# An antibody Fv against a HicB-like antitoxin domain

Our target is the HicB-like antitoxin of toxin-antitoxin system domain-containing protein from Microvirga aerophila, possibly just one domain of it.

Target sequence: METIRLIVEKITLGEETAARVWSPDCSGLGIIAKSHEEAVTLANRAVADLRKSRGQDRPYETVVLRSTSDLSRRRRPGPQPLHR

Starting antibody Fv: VH: QVQLVQSGAEVKKPGSSVKVSCKASGYTFTSYDIHWVRQAPGQGLEWMGVILPLYDAADYNQRFKGRVTITADESTSTAYMELSSLRSEDTAVYYCARLDLRSFALDYWGQGTLVTVSS VL: DIVMTQTPLSLSVTPGQPASISCRSSRSLHQYSSFTLLHWYLQKPGQSPQLLIYKVSNRFIGVPDRFSGSGSGTDFTLKISRVEAEDVGVYYCSQQNFQPTTFGQGTKLEIK

A model of the two together, with the target as the first chain:
């Protein structure tokens, strides 16, 4: 079972609150949406589409990891071999 | 006074590699993404990839993925782009640029680094 | 990849006259985003690109109000109400809704 981490960040786009999703496990994923829920929904669809277009048919699951705008900007919240 | 200062011009032979630096100042380095964009002489702009320094995470335009590596050094507030297996068509000005989260656009650009690949 | 197509590719304008540049995306920019991340950049001769308009219609700080952007879906327009000598350069539209980020071919604006 392959695990795809979805990193969800709260951002402010102009005057609007938004959510950004990217993944260290899925190249080419870049989602900006108005809410966390919408961002995750769109990201799951995009991951499926990207994997299909690349011929990747191994079983996988997505795991949502949240980051706050202030805390996510501090230091390495995800795993780093040299720093963990 | 956001500033992105890039390393100097380079002349390279086909098959070699080049590593361009981009030193950021005037803002919190880990709070913004750094993008790399190149421009061949007389041509348009081509996106190469991005580094998210907070996560030490990079992603690439798939046309370059096998040849490009983007990294960052938080301790020096510097991003790097390395392009390997150079070809004559890689002759271009290479830019780093910061993603502005309020506009979600590239608001500050480095001065550019000319890389010339000649046989 | 999303192809951004600009027209015209070259524009020669008498000072004080209006200019209009069209940008068309190969797909709607809403497919994986609630926002239209369509931007305009100006690259003056010998300089790095600079941000002009972001999110279709918002002027970046310091950009004169003679510049305006509009559009939706796949069709976007940059207008300059009265062209000045300092406006010469190459204008690029760009989308960041889909990775990879892509740019139009550029529109070269000259003063005649």
């Amino acid at each position: 079972m392959e695990t795809i981490r979805l990193i969800v960040e709260k951002i402010t786009l102009g005057e609007e609150t938004a959510a950004r999703v990217w993944s260290p496990d899925c190249s080419g994923l870049g989602i900006i949406a108005k809410s966390h829920e919408e961002a995750v929904t769109l990201a799951n669809r995009a991951v499926a589409d990207l994997r299909k277009s690349r011929g990747q048919d191994r079983p996988y699951e997505t795991v949502v990891l949240r980051s706050t705008s202030d805390l996510s900007r501090r230091r390495r919240p995800g795993p780093q071999p040299l720093h963990r | 006074q956001v500033q992105l200062v890039q390393s100097g011009a380079e002349v390279k032979k086909p098959g070699s590699s080049v590593k361009v630096s981009c030193k950021a100042s005037g803002y919190t380095f880990t709070s913004y993404d750094i993008h790399w964009v190149r421009q061949a002489p007389g041509q348009g702009l081509e996106w190469m990839g991005v580094i998210l320094p907070l996560y030490d995470a990079a992603d690439y335009n798939q046309r370059f993925k096998g040849r490009v590596t983007i990294t960052a050094d938080e301790s020096t507030s510097t991003a790097y782009m390395e392009l390997s297996s150079l070809r004559s068509e890689d002759t271009a000005v290479y830019y780093c640029a910061r993603l502005d989260l309020r506009s979600f656009a590239l608001d500050y650009w480095g001065q550019g680094t000319l890389v010339t690949v000649s046989s | 990849d999303i192809v951004m197509t600009q027209t015209p590719l070259s524009l020669s304008v008498t000072p004080g006259q209006p200019a209009s540049i069209s940008c068309r995306s190969s797909r709607s920019l809403h497919q994986y985003s609630s926002f239209t991340l369509l931007h305009w950049y100006l690259q003056k001769p010998g300089q790095s690109p600079q941000l002009l308009i972001y999110k279709v219609s918002n002027r970046f700080i310091g950009v004169p109000d003679r510049f305006s952007g509009s559009g939706s879906g796949t069709d976007f327009t940059l207008k300059i109400s009265r062209v000045e000598a300092e406006d010469v350069g190459v204008y690029y539209c760009s989308q960041q809704n889909f990775q990879p980020t892509t740019f139009g071919q550029g529109t070269k604006l000259e003063i005649k």

Binder residues carry H: or L: for the heavy or light chain, numbered sequentially along each. Target residues have no prefix. Every structure and outcome we will see is computed, and nothing has been measured.

The site spans strands bearing Leu13, Arg20, Trp22 and Ile32, the loop around Ser27 and Gly28, and neighboring helices. At the start, CDR-H2 rests on Trp22, H:Asp33 forms a salt bridge with Arg20, and H:Phe104 and L:Phe35 both lie against Leu13 and Ile32. Each trial changes the working design, meaning the best one so far.

## The heavy-chain loops

We begin with H:S31R, and predicted binding is essentially unchanged. This CDR-H1 serine only grazes Arg73, and the arginine finds no lasting partner. The hydrogen bond from H:Tyr55 to Ser67 disappears at little apparent cost. We keep the serine.

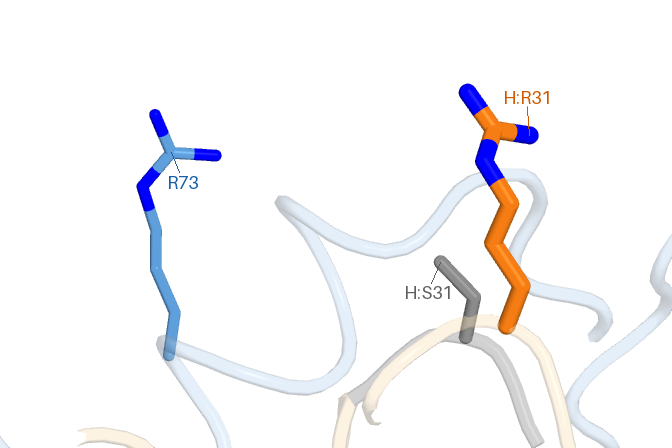
H:S31R near Arg73, with the old side chain gray, the new one orange and target residues blue, as in all close-ups. Dashes in these pictures mark polar contacts in a single prediction; the discussion ignores those that don't recur across predictions.

Next, H:Y55W and H:A57R go into CDR-H2 together, and predicted binding is much weaker. The tyrosine lies against Ile7 and Trp22 and hydrogen-bonds to Ser67, while the alanine also touches Trp22. The variant cannot be placed reliably. Two larger side chains may crowd this patch, but we cannot separate their effects, and neither stays.

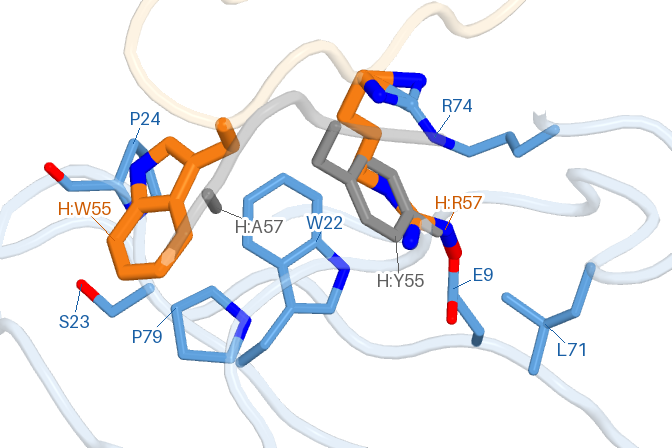
H:Y55W and H:A57R, with target residues including Glu9, Trp22, Ser23 and Pro24.

In CDR-H3, the pair H:L99K and H:L101N comes out far behind in the prediction. H:Leu99 brushes Arg20, H:Leu101 brushes Thr12 and Leu13, and their replacements leave the binding position uncertain. Lysine might repel Arg20, or the loop might need its nonpolar residues. Both leucines remain.

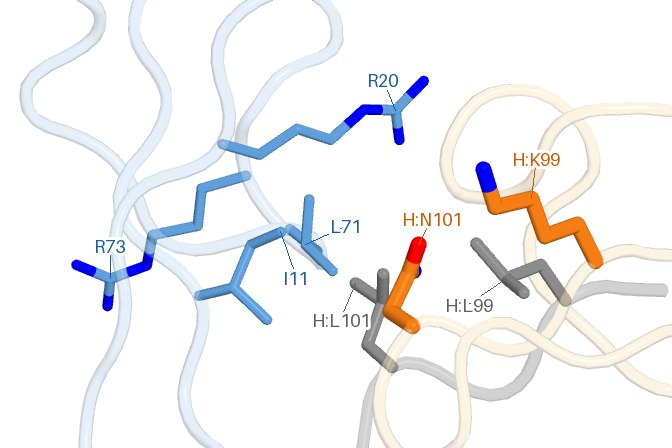
H:L99K and H:L101N, with Ile11, Arg20, Leu71 and Arg73.

What about the opposite charge? H:L99E alone is predicted to bind far worse. Glutamate could in principle pair with Arg20, which the leucine only skims, yet no dependable arrangement emerges. Since both variants with a charge here fare badly, I infer that leucine may help support the loop, and we retain it.

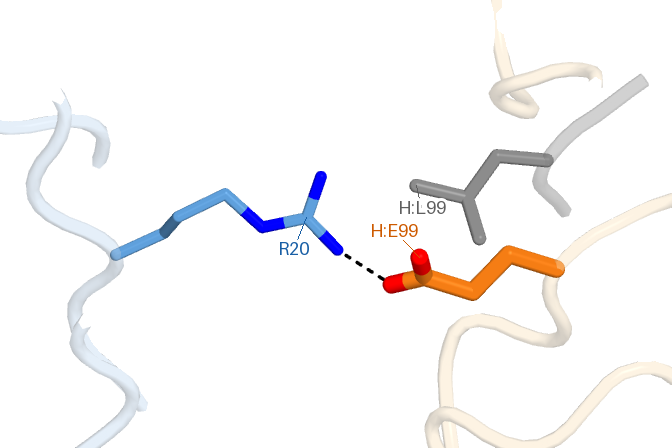
H:L99E beside Arg20.

## CDR-L1 and the target surface

With L:Y32E, predicted affinity is lower. The tyrosine sits against Ile31, Arg45 and Ala46 and hydrogen-bonds to Asp49. Glutamate removes the ring and could bring like charges together near Asp49, though the model is too uncertain to show this. The change is dropped.

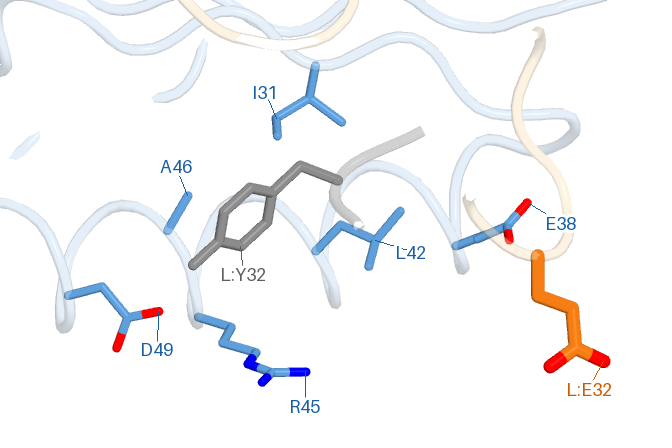
L:Y32E laid onto the earlier design's pose, with target residues including Ile31, Arg45, Ala46 and Asp49.

L:Y32W at the same position leaves predicted binding greatly reduced. Tryptophan is still aromatic, but it is bulkier and lacks the hydroxyl available to Asp49. Again the complex has no trustworthy geometry, so poor fit is only a possibility. Tyrosine stays in the working design.

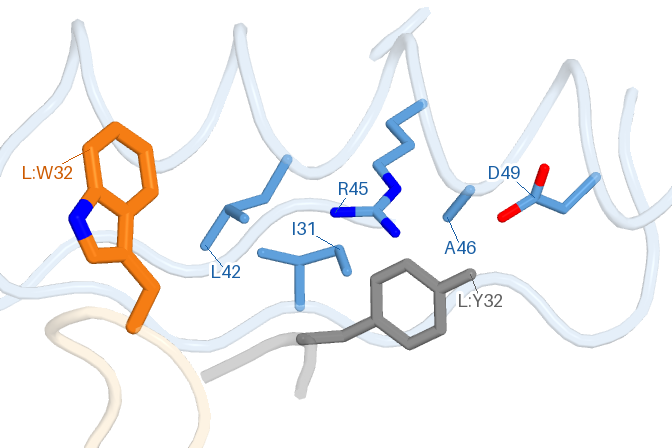
L:Y32W laid onto the earlier design's pose, with Ile31, Leu42, Arg45, Ala46 and Asp49.

## Around Gly28 and Trp22

Now we combine H:S103V in CDR-H3 with L:Q99L in CDR-L3, and predicted binding is stronger. Valine, like serine, just reaches Leu13, and leucine, like glutamine, rests on Gly28. Meanwhile, H:Tyr55 leaves Ile7 and the salt bridge between H:Glu74 and Arg75 is lost. Nonpolar side chains may be easier to bury here, but neither change can take the credit alone. Both enter the working design.

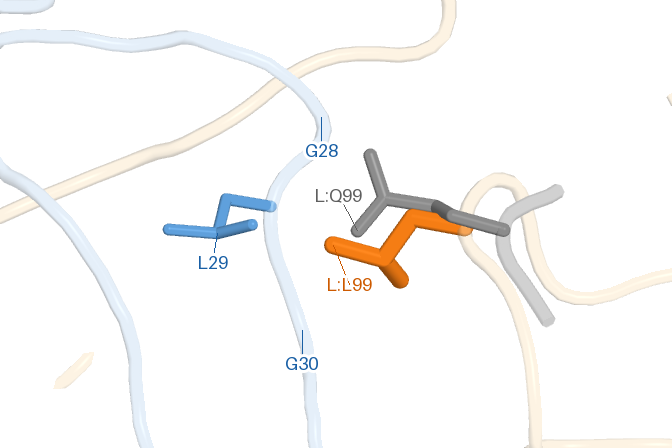
L:Q99L beside Gly28, Leu29 and Gly30.

Changing that new leucine with L:L99F gives a variant that comes out behind in the prediction. Phenylalanine also lies on Gly28, so the contacts offer no explanation. Perhaps a rigid ring fits this stretch of backbone less comfortably. We keep leucine.

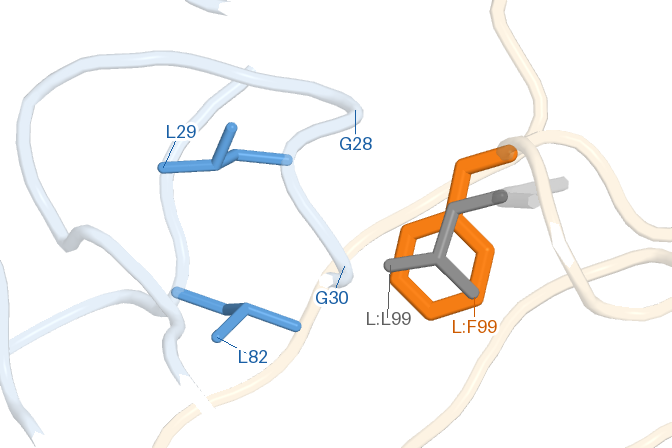
L:L99F with Gly28, Leu29, Gly30 and Leu82.

Back in CDR-H2, H:L52M leaves predicted affinity about level. Both residues lie against Trp22, and their similar size and nonpolar character probably make them interchangeable. Leucine remains.

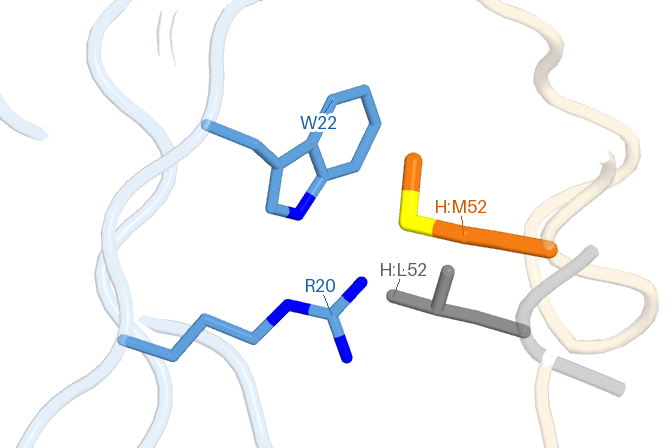
H:L52M beside Arg20 and Trp22.

Nearby we try H:A57F, and predicted binding is improved. Alanine reaches only Trp22, whereas phenylalanine also covers Ser23 and Pro24. The binder shifts, and H:Asp59 loses its hydrogen bond to Ser27. Aromatic rings sit well against tryptophan and proline, so the broader contact plausibly outweighs that loss. It also shows that this position has room for a large side chain. We carry the phenylalanine forward.

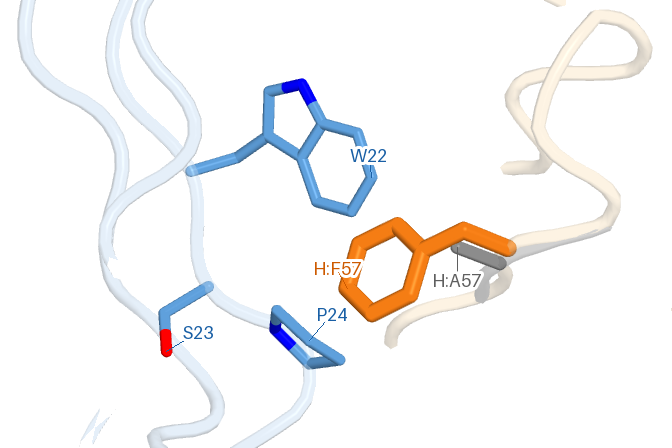
H:A57F with Trp22, Ser23 and Pro24.

H:L52M returns, now with L:N97D in CDR-L3, and predicted binding is about the same. Methionine matches the leucine's current contacts with Arg20 and Trp22, while aspartate, like asparagine, only glances off Gly30. Neither finds a new partner, and neither is kept.

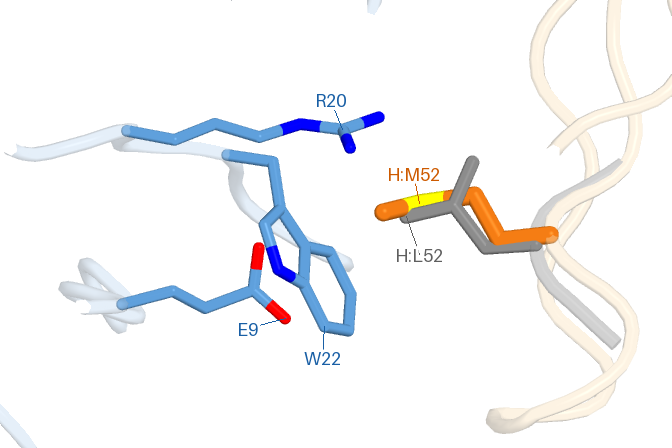
H:L52M with Glu9, Arg20 and Trp22.

## CDR-L1 and CDR-H3

The next trial, L:Y32K, comes out ahead in the prediction. The tyrosine's contacts with Ile31, Arg45, Ala46 and Asp49 vanish, including its hydrogen bond, and the lysine merely brushes Lys34. So look at its neighbors as the binder moves. L:Ser33 gains a backbone-to-backbone hydrogen bond with Lys34 and settles against Glu38, while L:Ser34 gains a hydrogen bond to the backbone of Ile32. In exchange, L:Ser34 loses its contact with Lys34 and its bond to Glu38, and L:Phe35 leaves Ala33.

I infer that lysine allows a better seating of the loop. Simply removing tyrosine seems insufficient, since glutamate and tryptophan both fared worse, although on an earlier design. Lysine joins the working design.

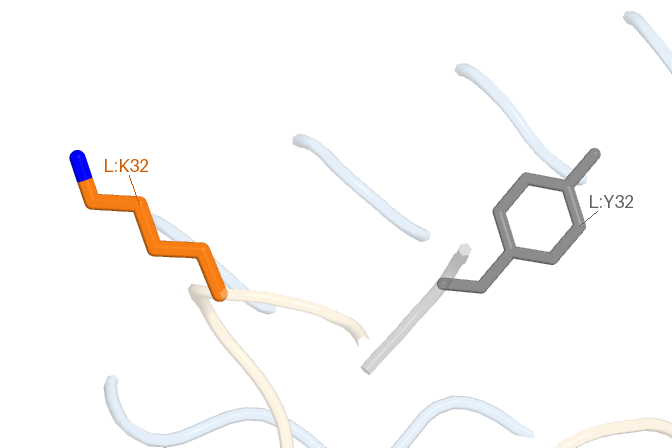
L:Y32K, with the old binder laid onto the new pose and no target residue close enough to draw.

Two positions along, L:S34V is predicted to bind worse. Serine's hydrogen bond to the Ile32 backbone gives way to faint contacts with Ile32, Ala33, Lys34 and Leu42. Valine has no hydroxyl, and those light touches probably cannot replace the bond. Serine stays.

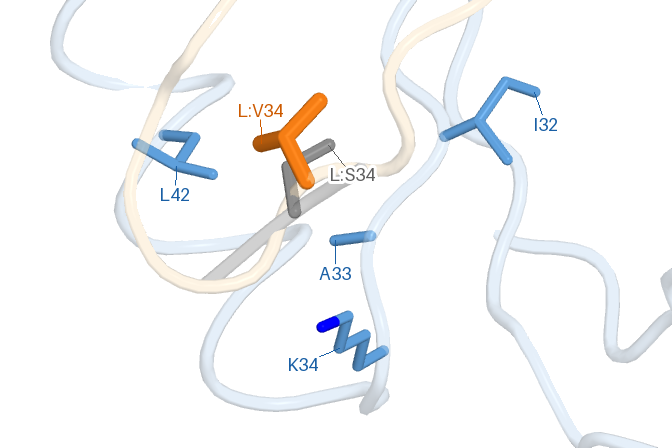
L:S34V with Ile32, Ala33, Lys34 and Leu42.

With H:D100N in CDR-H3, predicted binding hardly moves. Neither residue holds a persistent contact with the target, which may explain why removing the charge matters so little. We retain aspartate.

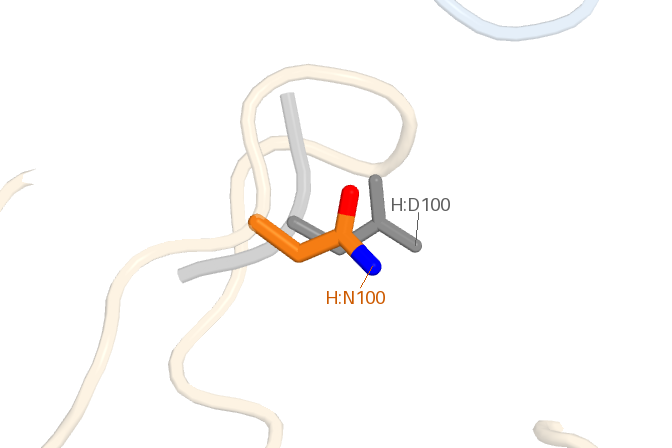
H:D100N, with no target residue close enough to draw.

When we pair H:R102L with L:S33Y, predicted affinity is much lower. The arginine makes a backbone-to-backbone hydrogen bond with Gly14, and the serine makes one with Lys34 while touching Glu38. The variant has no reliable placement. Side chains can disturb backbone bonds by altering a loop's shape or crowding it, but either change could be responsible. Both are discarded.

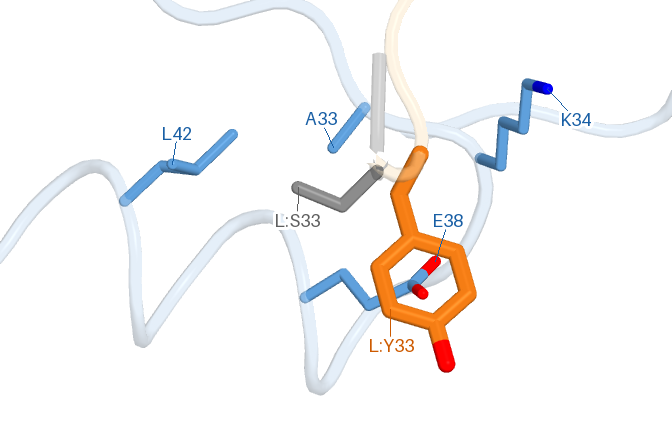
L:S33Y laid onto the earlier design's pose, with Ala33, Lys34, Glu38 and Leu42.

## The whole interface

The best design carries H:A57F, H:S103V, L:Y32K and L:Q99L. It is predicted to bind far better than the starting antibody, and its interface is modelled with confidence.

Final design: VH: QVQLVQSGAEVKKPGSSVKVSCKASGYTFTSYDIHWVRQAPGQGLEWMGVILPLYDFADYNQRFKGRVTITADESTSTAYMELSSLRSEDTAVYYCARLDLRVFALDYWGQGTLVTVSS VL: DIVMTQTPLSLSVTPGQPASISCRSSRSLHQKSSFTLLHWYLQKPGQSPQLLIYKVSNRFIGVPDRFSGSGSGTDFTLKISRVEAEDVGVYYCSQQNFLPTTFGQGTKLEIK

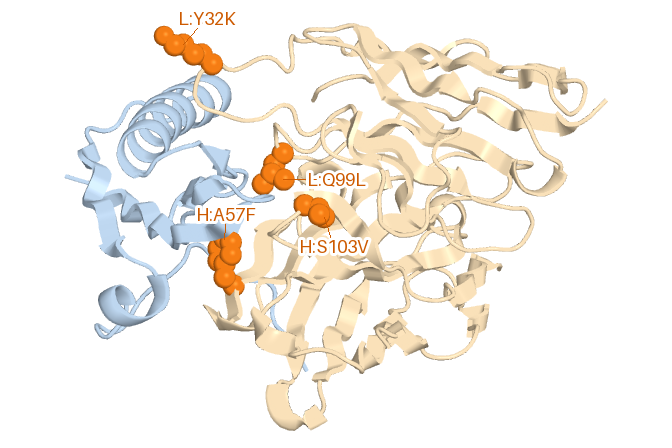
The final complex, with the target pale blue, the binder pale orange and side chains that differ from the start as orange spheres.

So what does this target want? The predictions favor nonpolar cover around Trp22: leucine or methionine at H:52, phenylalanine at H:57, and H:Tyr55, which now also hydrogen-bonds to Glu9. They favor leucine over phenylalanine at L:99, against Gly28 and Gly30, with H:Val103 as its companion change. H:Phe104 and L:Phe35 cover Leu13 and Ile32, and H:Asp33 pairs with Arg20, though no trial tests these three.

The favored polar contacts largely address the target's backbone: H:Arg102 to Gly14, H:Asp59 to Gly28, L:Ser33 to Lys34 and L:Ser34 to Ile32. Lysine is preferred at L:32, apparently for how the loop sits around it.

The predictions argue against a charge at H:99, glutamate or tryptophan at L:32, and valine in place of the small, polar L:Ser34. They also disfavor H:Y55W with H:A57R, H:L99K with H:L101N, and H:R102L with L:S33Y, where we can judge only the pairs.